# Nanobody variants against ribosomal protein eS1

The target is the eukaryotic small ribosomal subunit protein eS1.

Target sequence: MAVGKNKRLSKKGKGSRKKQMDPFMRKEWYDIKAPSVFAVRQVGKTLVSRTQGTKIASEALKGRIYEVCLADLQKSENEAYRKIRLKCEEVQGRSCLTNFYGMDLTRDKLCSLVRKWQTIIEAHVDVKTTDGYLLRMFAIGFTKRRDTQVKKTTYAQSSQIREIRAKMVEIMIRDASACDLKELVRKFIPEVIGKEIEKAVSGIFPLGDVHIRKVKILKAPKLDITKFMELHEAGGQAEDVGMPVETPDEPAAPAEPIPGDDPVE

Starting nanobody, numbered sequentially along the chain: QVQLQESGGGLVQAGGSLRLSCTTSGFTYFFSGVSWFRQAPGEEREFVGRIDLLLDRIRYADSVKGRFTISRDNAKNTFYLQMNSLKTEDTAVYYCAAGYSSDRYDYWGQGTQVTVSS

Folding the sequences together gives this model.
């Protein structure tokens, strides 16, 4: 009786029910930042568990690899055929600062390049940049019909293939060994090396669709924090100018703030 | 043209020493490294050692580690394989090989015979 009633009535909750956070629901967003060689600095967001006890969020983020379409990095549909791999090397505030970790053609692009009645010529090299990155570069090229050609087939002879491959190797080594990684990536975006190969081999056998189809980082030097931060702090700090004169069709700016490199929009 | 040529092979008694040379010519840019291989009659070609020019390191097969030494003379574009404490099992044709990637050997020498008598 009376005892059960009094217990119920005396337990007016103060509403102090603390919400106990599910550890699996304790996640936070970090921005993914591309190096300044790319036109778009904010490439997305990643989710990570908050720092709790011995679990450090920044350590969980380091070494993650993000694959981003070059079109998204450059605000250009013309570059949708190339994928860039970005590796998180450092965390600053709520930002994952990435570095170039590789690139590849999309499968669709590569399949679209392969056609009947032509020779495919490939080469690859290992090369060290001036700042100590060891990388492997893969070039591909396809024989091209001459304007006056009547026959269907456009095959190169074995001696021509060897000579073209030697030239591909020469150009890739020369261009990559003469610059640091930042400058080399700057060459990849407009396809400078592929165009140079195409010109150089035209006297041996004309090629079309010459690309650096893949780049792999084999070994990175010890991270130099000063030089790495320059990759992210350099370039267009244009927050003091009025409207940028870039394309008027720029997509809506991200809703979230981006530390240190907000778009002028 | 890219060329490699081995020299310094010959007949030597067990426990003796021999130095092989690999002379390189026609390389317009640095290759990734030089590797030494050997092939005994009726056997597959066996890795002996490599000097990696991009990584600045030297590796040896377990069978020769501590007995063989690889070195380079940049002034002559020559790579050496110093072979000490030779065994009859070391009898083979020795080749040097090079390329512009560590996973390919596009250029090979003609080979030099090493014979170790007991």

All structures and outcomes here come from computed predictions, not from measurements.

## Trial 1: S102H

The binder's Ser102, in CDR3, hydrogen-bonds to target Asp126 and Arg136, and its backbone also bonds to Asp126. S102H is predicted to impair binding, so the starting design remains the parent sequence, the best so far and the basis for the next substitution.

His102 keeps the backbone bond and still engages Arg136, but the side-chain bond to Asp126 disappears. The binder shifts, and its Asp103 loses a salt bridge to Arg136. The larger ring probably crowds this polar cluster.

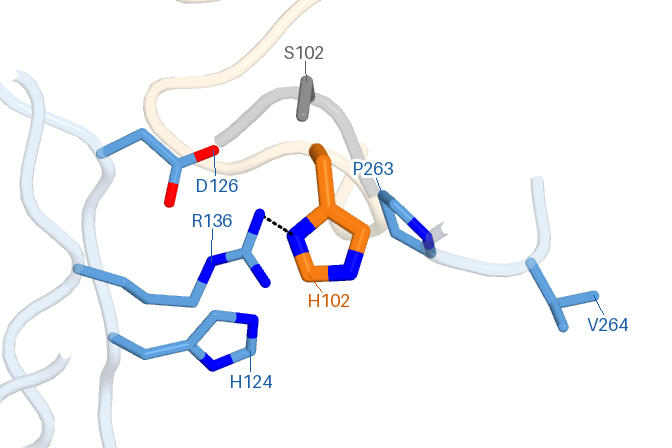
S102H near target His124, Asp126 and Arg136, with the old side chain gray, the new one orange and target residues blue. In every panel, a dashed line is a polar contact in that particular model; a bond that most other predictions lack is treated as absent in the text.

## Trial 2: S101G

S101G removes a CDR3 side chain from a residue that rests against target Val125 and hydrogen-bonds to Asp126 and Arg136. The modelled interaction gets much weaker, and no reliable binding arrangement emerges. Glycine lacks the hydroxyl and may also leave the loop too flexible.

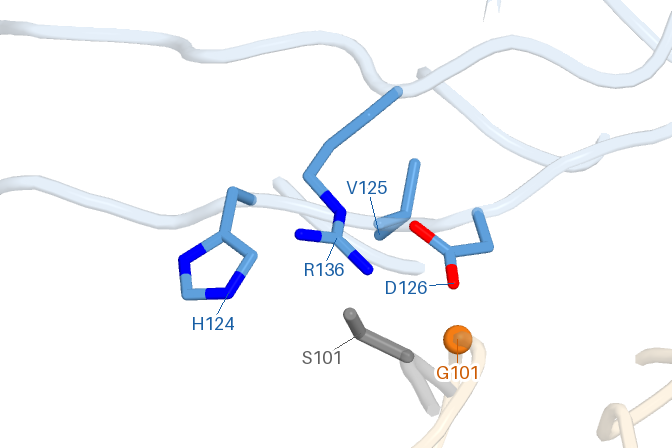
S101G laid onto the parent's pose, near target Val125, Asp126 and Arg136.

## Trial 3: S101T and S102T

Both binder serines, each bonded to target Asp126 and Arg136, become threonine. The variant scores below the parent sequence.

In a shifted pose, Thr101 lies against target His124, Val125 and Asp126 without its former hydrogen bonds, while Thr102 holds Asp126 but releases Arg136. The binder's Asp103 also loses its bond to His124. The added methyl groups may misalign the loop, though neither substitution is tested alone.

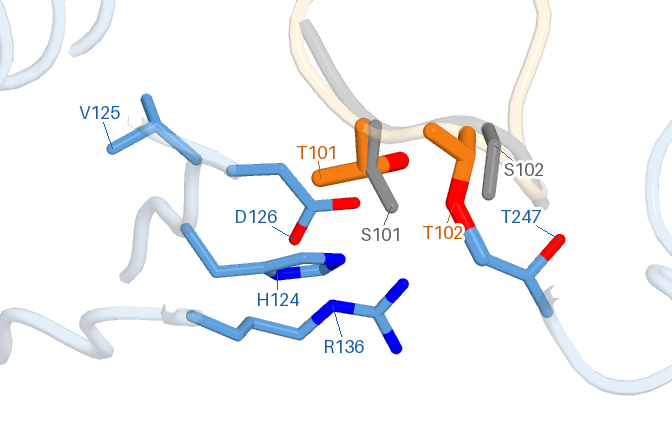
S101T and S102T near target His124, Asp126 and Arg136, with the old binder laid onto the new pose.

## Trial 4: S101K and D103I

Lysine replaces Ser101, which contacts target Val125, Asp126 and Arg136. Isoleucine replaces Asp103, which hydrogen-bonds to target His124 and forms the salt bridge with Arg136. By the model, this variant is far less likely to bind.

It cannot be placed on the target with confidence. Adding a positive charge and removing a negative one beside Arg136 could both contribute.

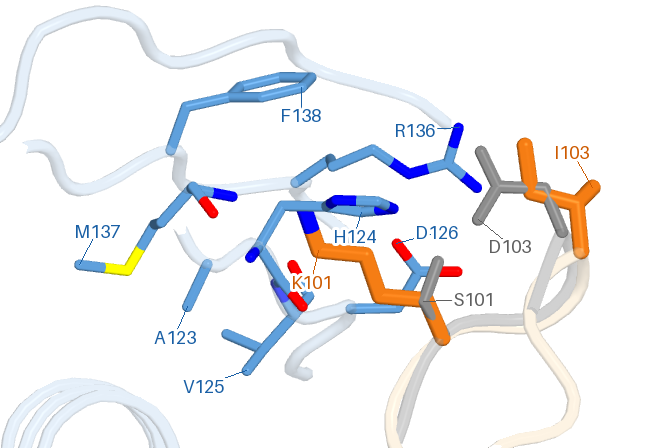
S101K and D103I laid onto the parent's pose, near target His124, Val125, Asp126 and Arg136.

## Trial 5: D103Y

Here the binder's Asp103, partner of target His124 and Arg136, changes alone. D103Y is predicted to diminish binding sharply, leaving no dependable pose. A bulky, neutral tyrosine cannot form the salt bridge, which suggests that the small carboxylate helps anchor CDR3.

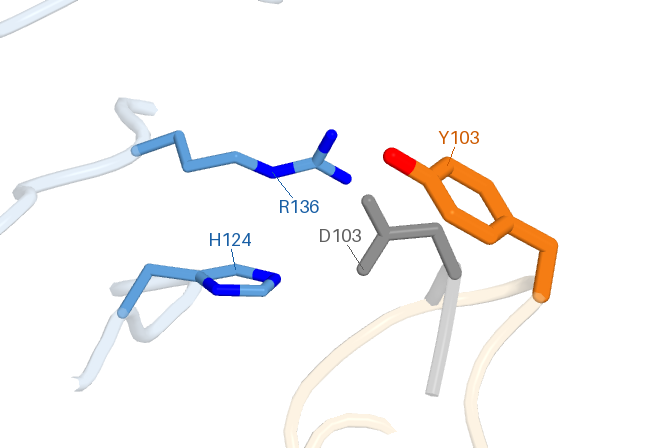
D103Y laid onto the parent's pose, beside target His124 and Arg136.

## Trial 6: Y29H

Tyr29, in CDR1, lies against target Glu170, Ile173 and Arg174, around a helix. Y29H is predicted to improve binding, and the variant becomes the parent sequence.

His29 makes no persistent contact with the target. Instead, binder Phe27 now meets Glu170, and binder Asp103 adds packing against His124. The benefit seems indirect: a smaller ring may let other residues settle more closely.

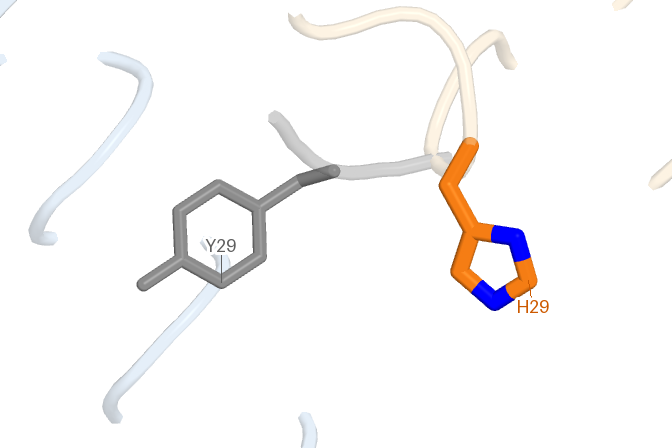
Y29H with the old binder laid onto the new pose and no target residue near enough to draw.

## Trial 7: Y100L and D103S

The binder's Tyr100 nestles against target Val125, Val169 and Ile173 and shares a main-chain hydrogen bond with Asp126. It becomes leucine, while Asp103, which holds target His124 and Arg136, becomes serine. The pair scores far below the parent sequence.

No convincing complex is predicted. Leucine may cover the hydrophobic patch less fully, but the missing carboxylate could also account for the result.

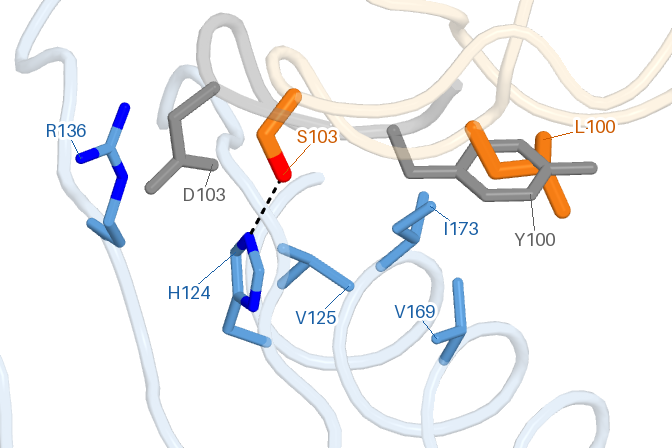
Y100L and D103S among target His124, Val125, Arg136, Val169 and Ile173.

## Trial 8: L54G

Leu54, in CDR2, sits against target Asp126 and Leu134, and its backbone hydrogen-bonds to Lys128. With L54G, the modelled interaction gets much weaker and the binder's placement becomes uncertain. Glycine could in principle keep the backbone bond, so lost packing or a looser loop is the likelier cause.

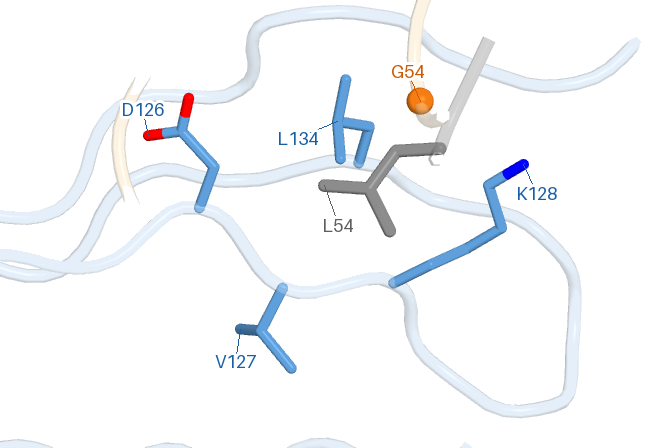
L54G beside target Asp126, Val127, Lys128 and Leu134.

## Trial 9: F27N and D103L

Asparagine replaces the binder's Phe27, which leans on target Glu170, and leucine replaces Asp103, the partner of target His124 and Arg136. Together they are predicted to impair binding severely.

No trustworthy pose results. Leucine resembles aspartate in shape but lacks its charge, which again points to the salt bridge, although losing the Phe27 ring may matter too.

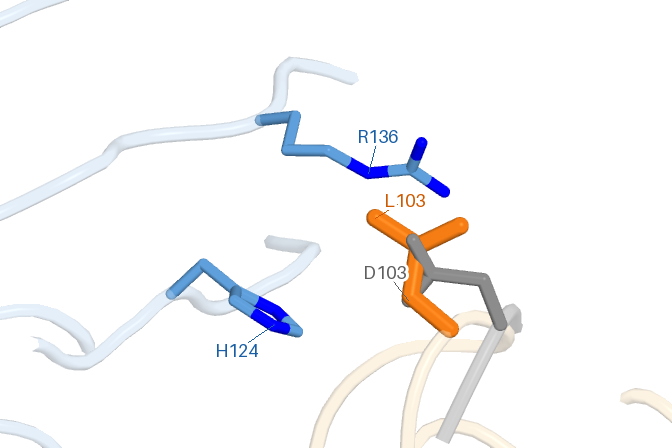
D103L beside target His124 and Arg136.

## Trial 10: S32Y and R104S

This trial changes Ser32 in CDR1, which only grazes target Asp126, and Arg104 in CDR3, which rests on target His124 near the similarly charged Arg165. The variant is much less likely to bind, by the model.

Its position on the target is unresolved. Any relief of charge repulsion is apparently outweighed by the bulk of Tyr32, lost packing at position 104, or both.

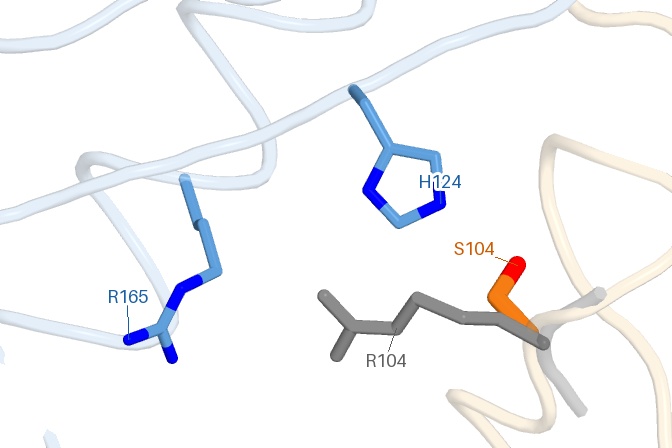
R104S beside target His124 and Arg165.

## Trial 11: S32N

The binder's Ser32, with its marginal contact to target Asp126, now changes alone. S32N scores far below the parent sequence and yields no reliable pose. So faint a contact does not explain the drop, though there may be no room here for anything larger than serine.

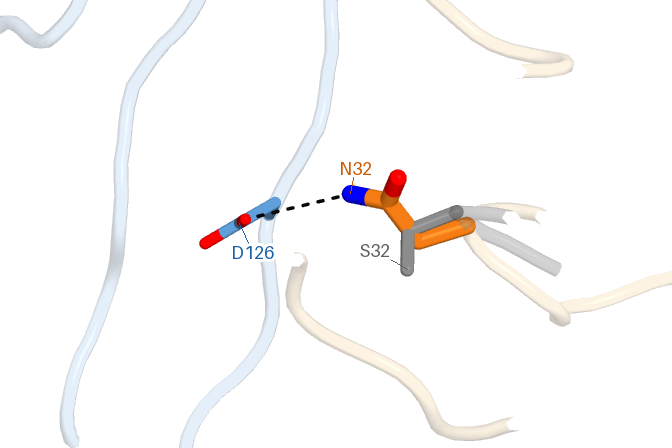
S32N near target Asp126.

## Trial 12: S102P

In the current parent sequence, Ser102 hydrogen-bonds to target Arg136 and, through its backbone, to Asp126. S102P is predicted to diminish binding greatly, and no well-defined complex remains. Proline has neither a hydroxyl nor a backbone NH, and its ring may bend CDR3 away from the target strand.

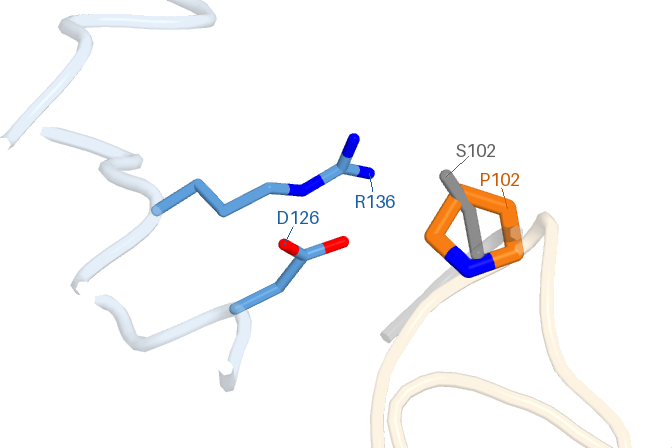
S102P laid onto the parent's pose, beside target Asp126 and Arg136.

## Trial 13: F30M and L54Y

Methionine replaces Phe30 of CDR1, which touches target Ile173. Tyrosine replaces Leu54, which contacts target Asp126, Lys128 and Leu134. The modelled interaction gets far weaker, with no credible binding arrangement. Tyrosine may be too large for the leucine's site, but its effect cannot be separated from that of F30M.

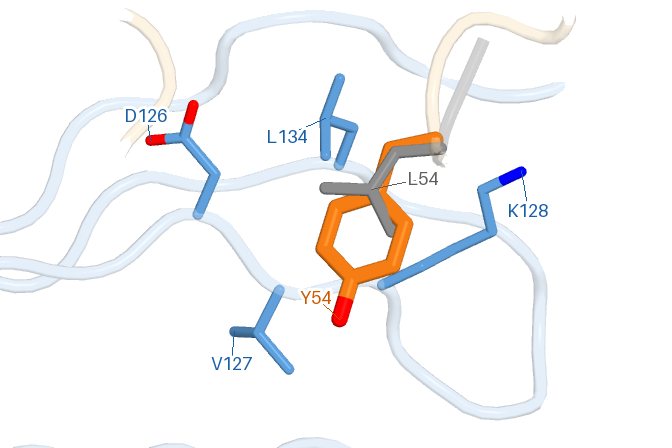
L54Y laid onto the parent's pose, near target Asp126, Lys128 and Leu134.

## Trial 14: L54W and D103Y

Aromatic residues replace binder Leu54, which lies on target Asp126 and Leu134, and binder Asp103, which engages His124 and Arg136. The variant scores far below the parent sequence and cannot be positioned reliably. D103Y alone has a similar effect in trial 5, so this says little about tryptophan at position 54.

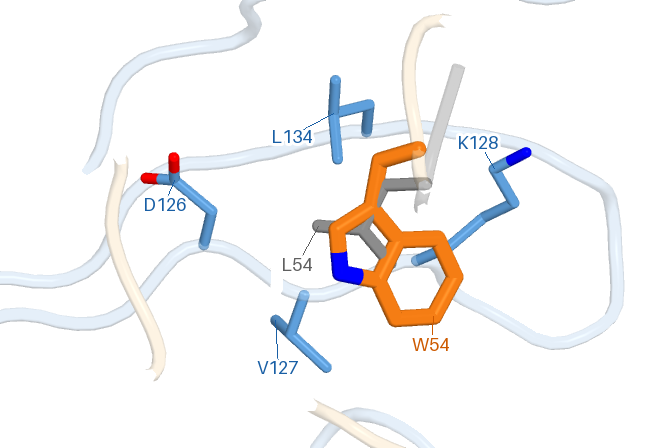
L54W near target Asp126, Val127, Lys128 and Leu134.

## Trial 15: F30G and R57E

F30G removes the CDR1 ring that touches target Ile173, and R57E reverses the charge of a CDR2 residue with no lasting target contact. The pair is predicted to boost binding greatly, and both substitutions are kept.

Gly30 only brushes Ile173, against which binder Phe27 now packs, and Glu57 makes a glancing contact with target Lys219. Glutamate may suit that lysine's charge better than arginine does, and glycine may give CDR1 room to settle. These light contacts do not fully explain so large a gain, and neither substitution can be credited alone.

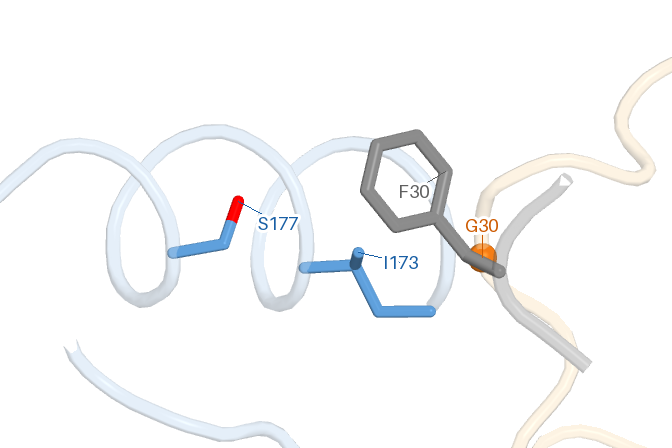
F30G near target Ile173 and Ser177.

## The resulting design and the target's preferences

The highest-ranked variant carries Y29H, F30G and R57E. It scores far above the starting design, and its interface is predicted with confidence.

Final sequence: QVQLQESGGGLVQAGGSLRLSCTTSGFTHGFSGVSWFRQAPGEEREFVGRIDLLLDEIRYADSVKGRFTISRDNAKNTFYLQMNSLKTEDTAVYYCAAGYSSDRYDYWGQGTQVTVSS

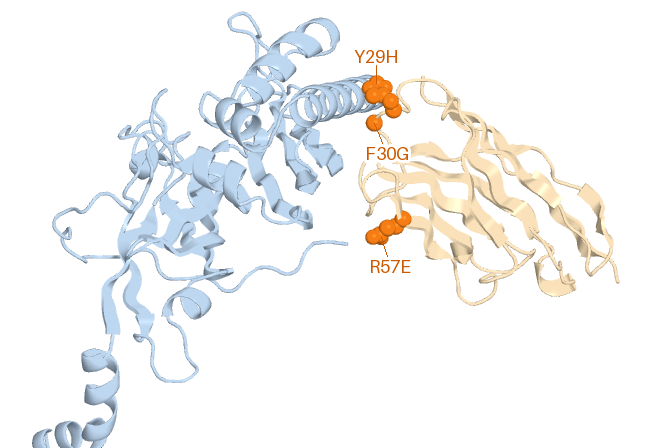
The final complex, with the target pale blue, the binder pale orange and side chains that differ from the start as orange spheres.

The predictions favor a CDR3 that lies against the target strand from His124 to Asp126. Binder Tyr100 supplies a large ring for target Val125, Val169 and Ile173, though it is never varied alone. Small serines suit positions 101 and 102, which between them hydrogen-bond to His124, Asp126 and Arg136. Position 103 favors aspartate, paired with Arg136 and bonded to His124, on which binder Arg104 also rests.

Around this core, the favored binder sets Leu54 and Leu55 against target Leu134, and Phe27 against target Glu170 and Ile173. Histidine is preferred to tyrosine at position 29, and Gly30 with Glu57 is favored as a pair.

The predictions argue against removing the binder's charge at 103, enlarging Ser32, Ser101 or Ser102, placing glycine at 54 or 101, or introducing proline at 102.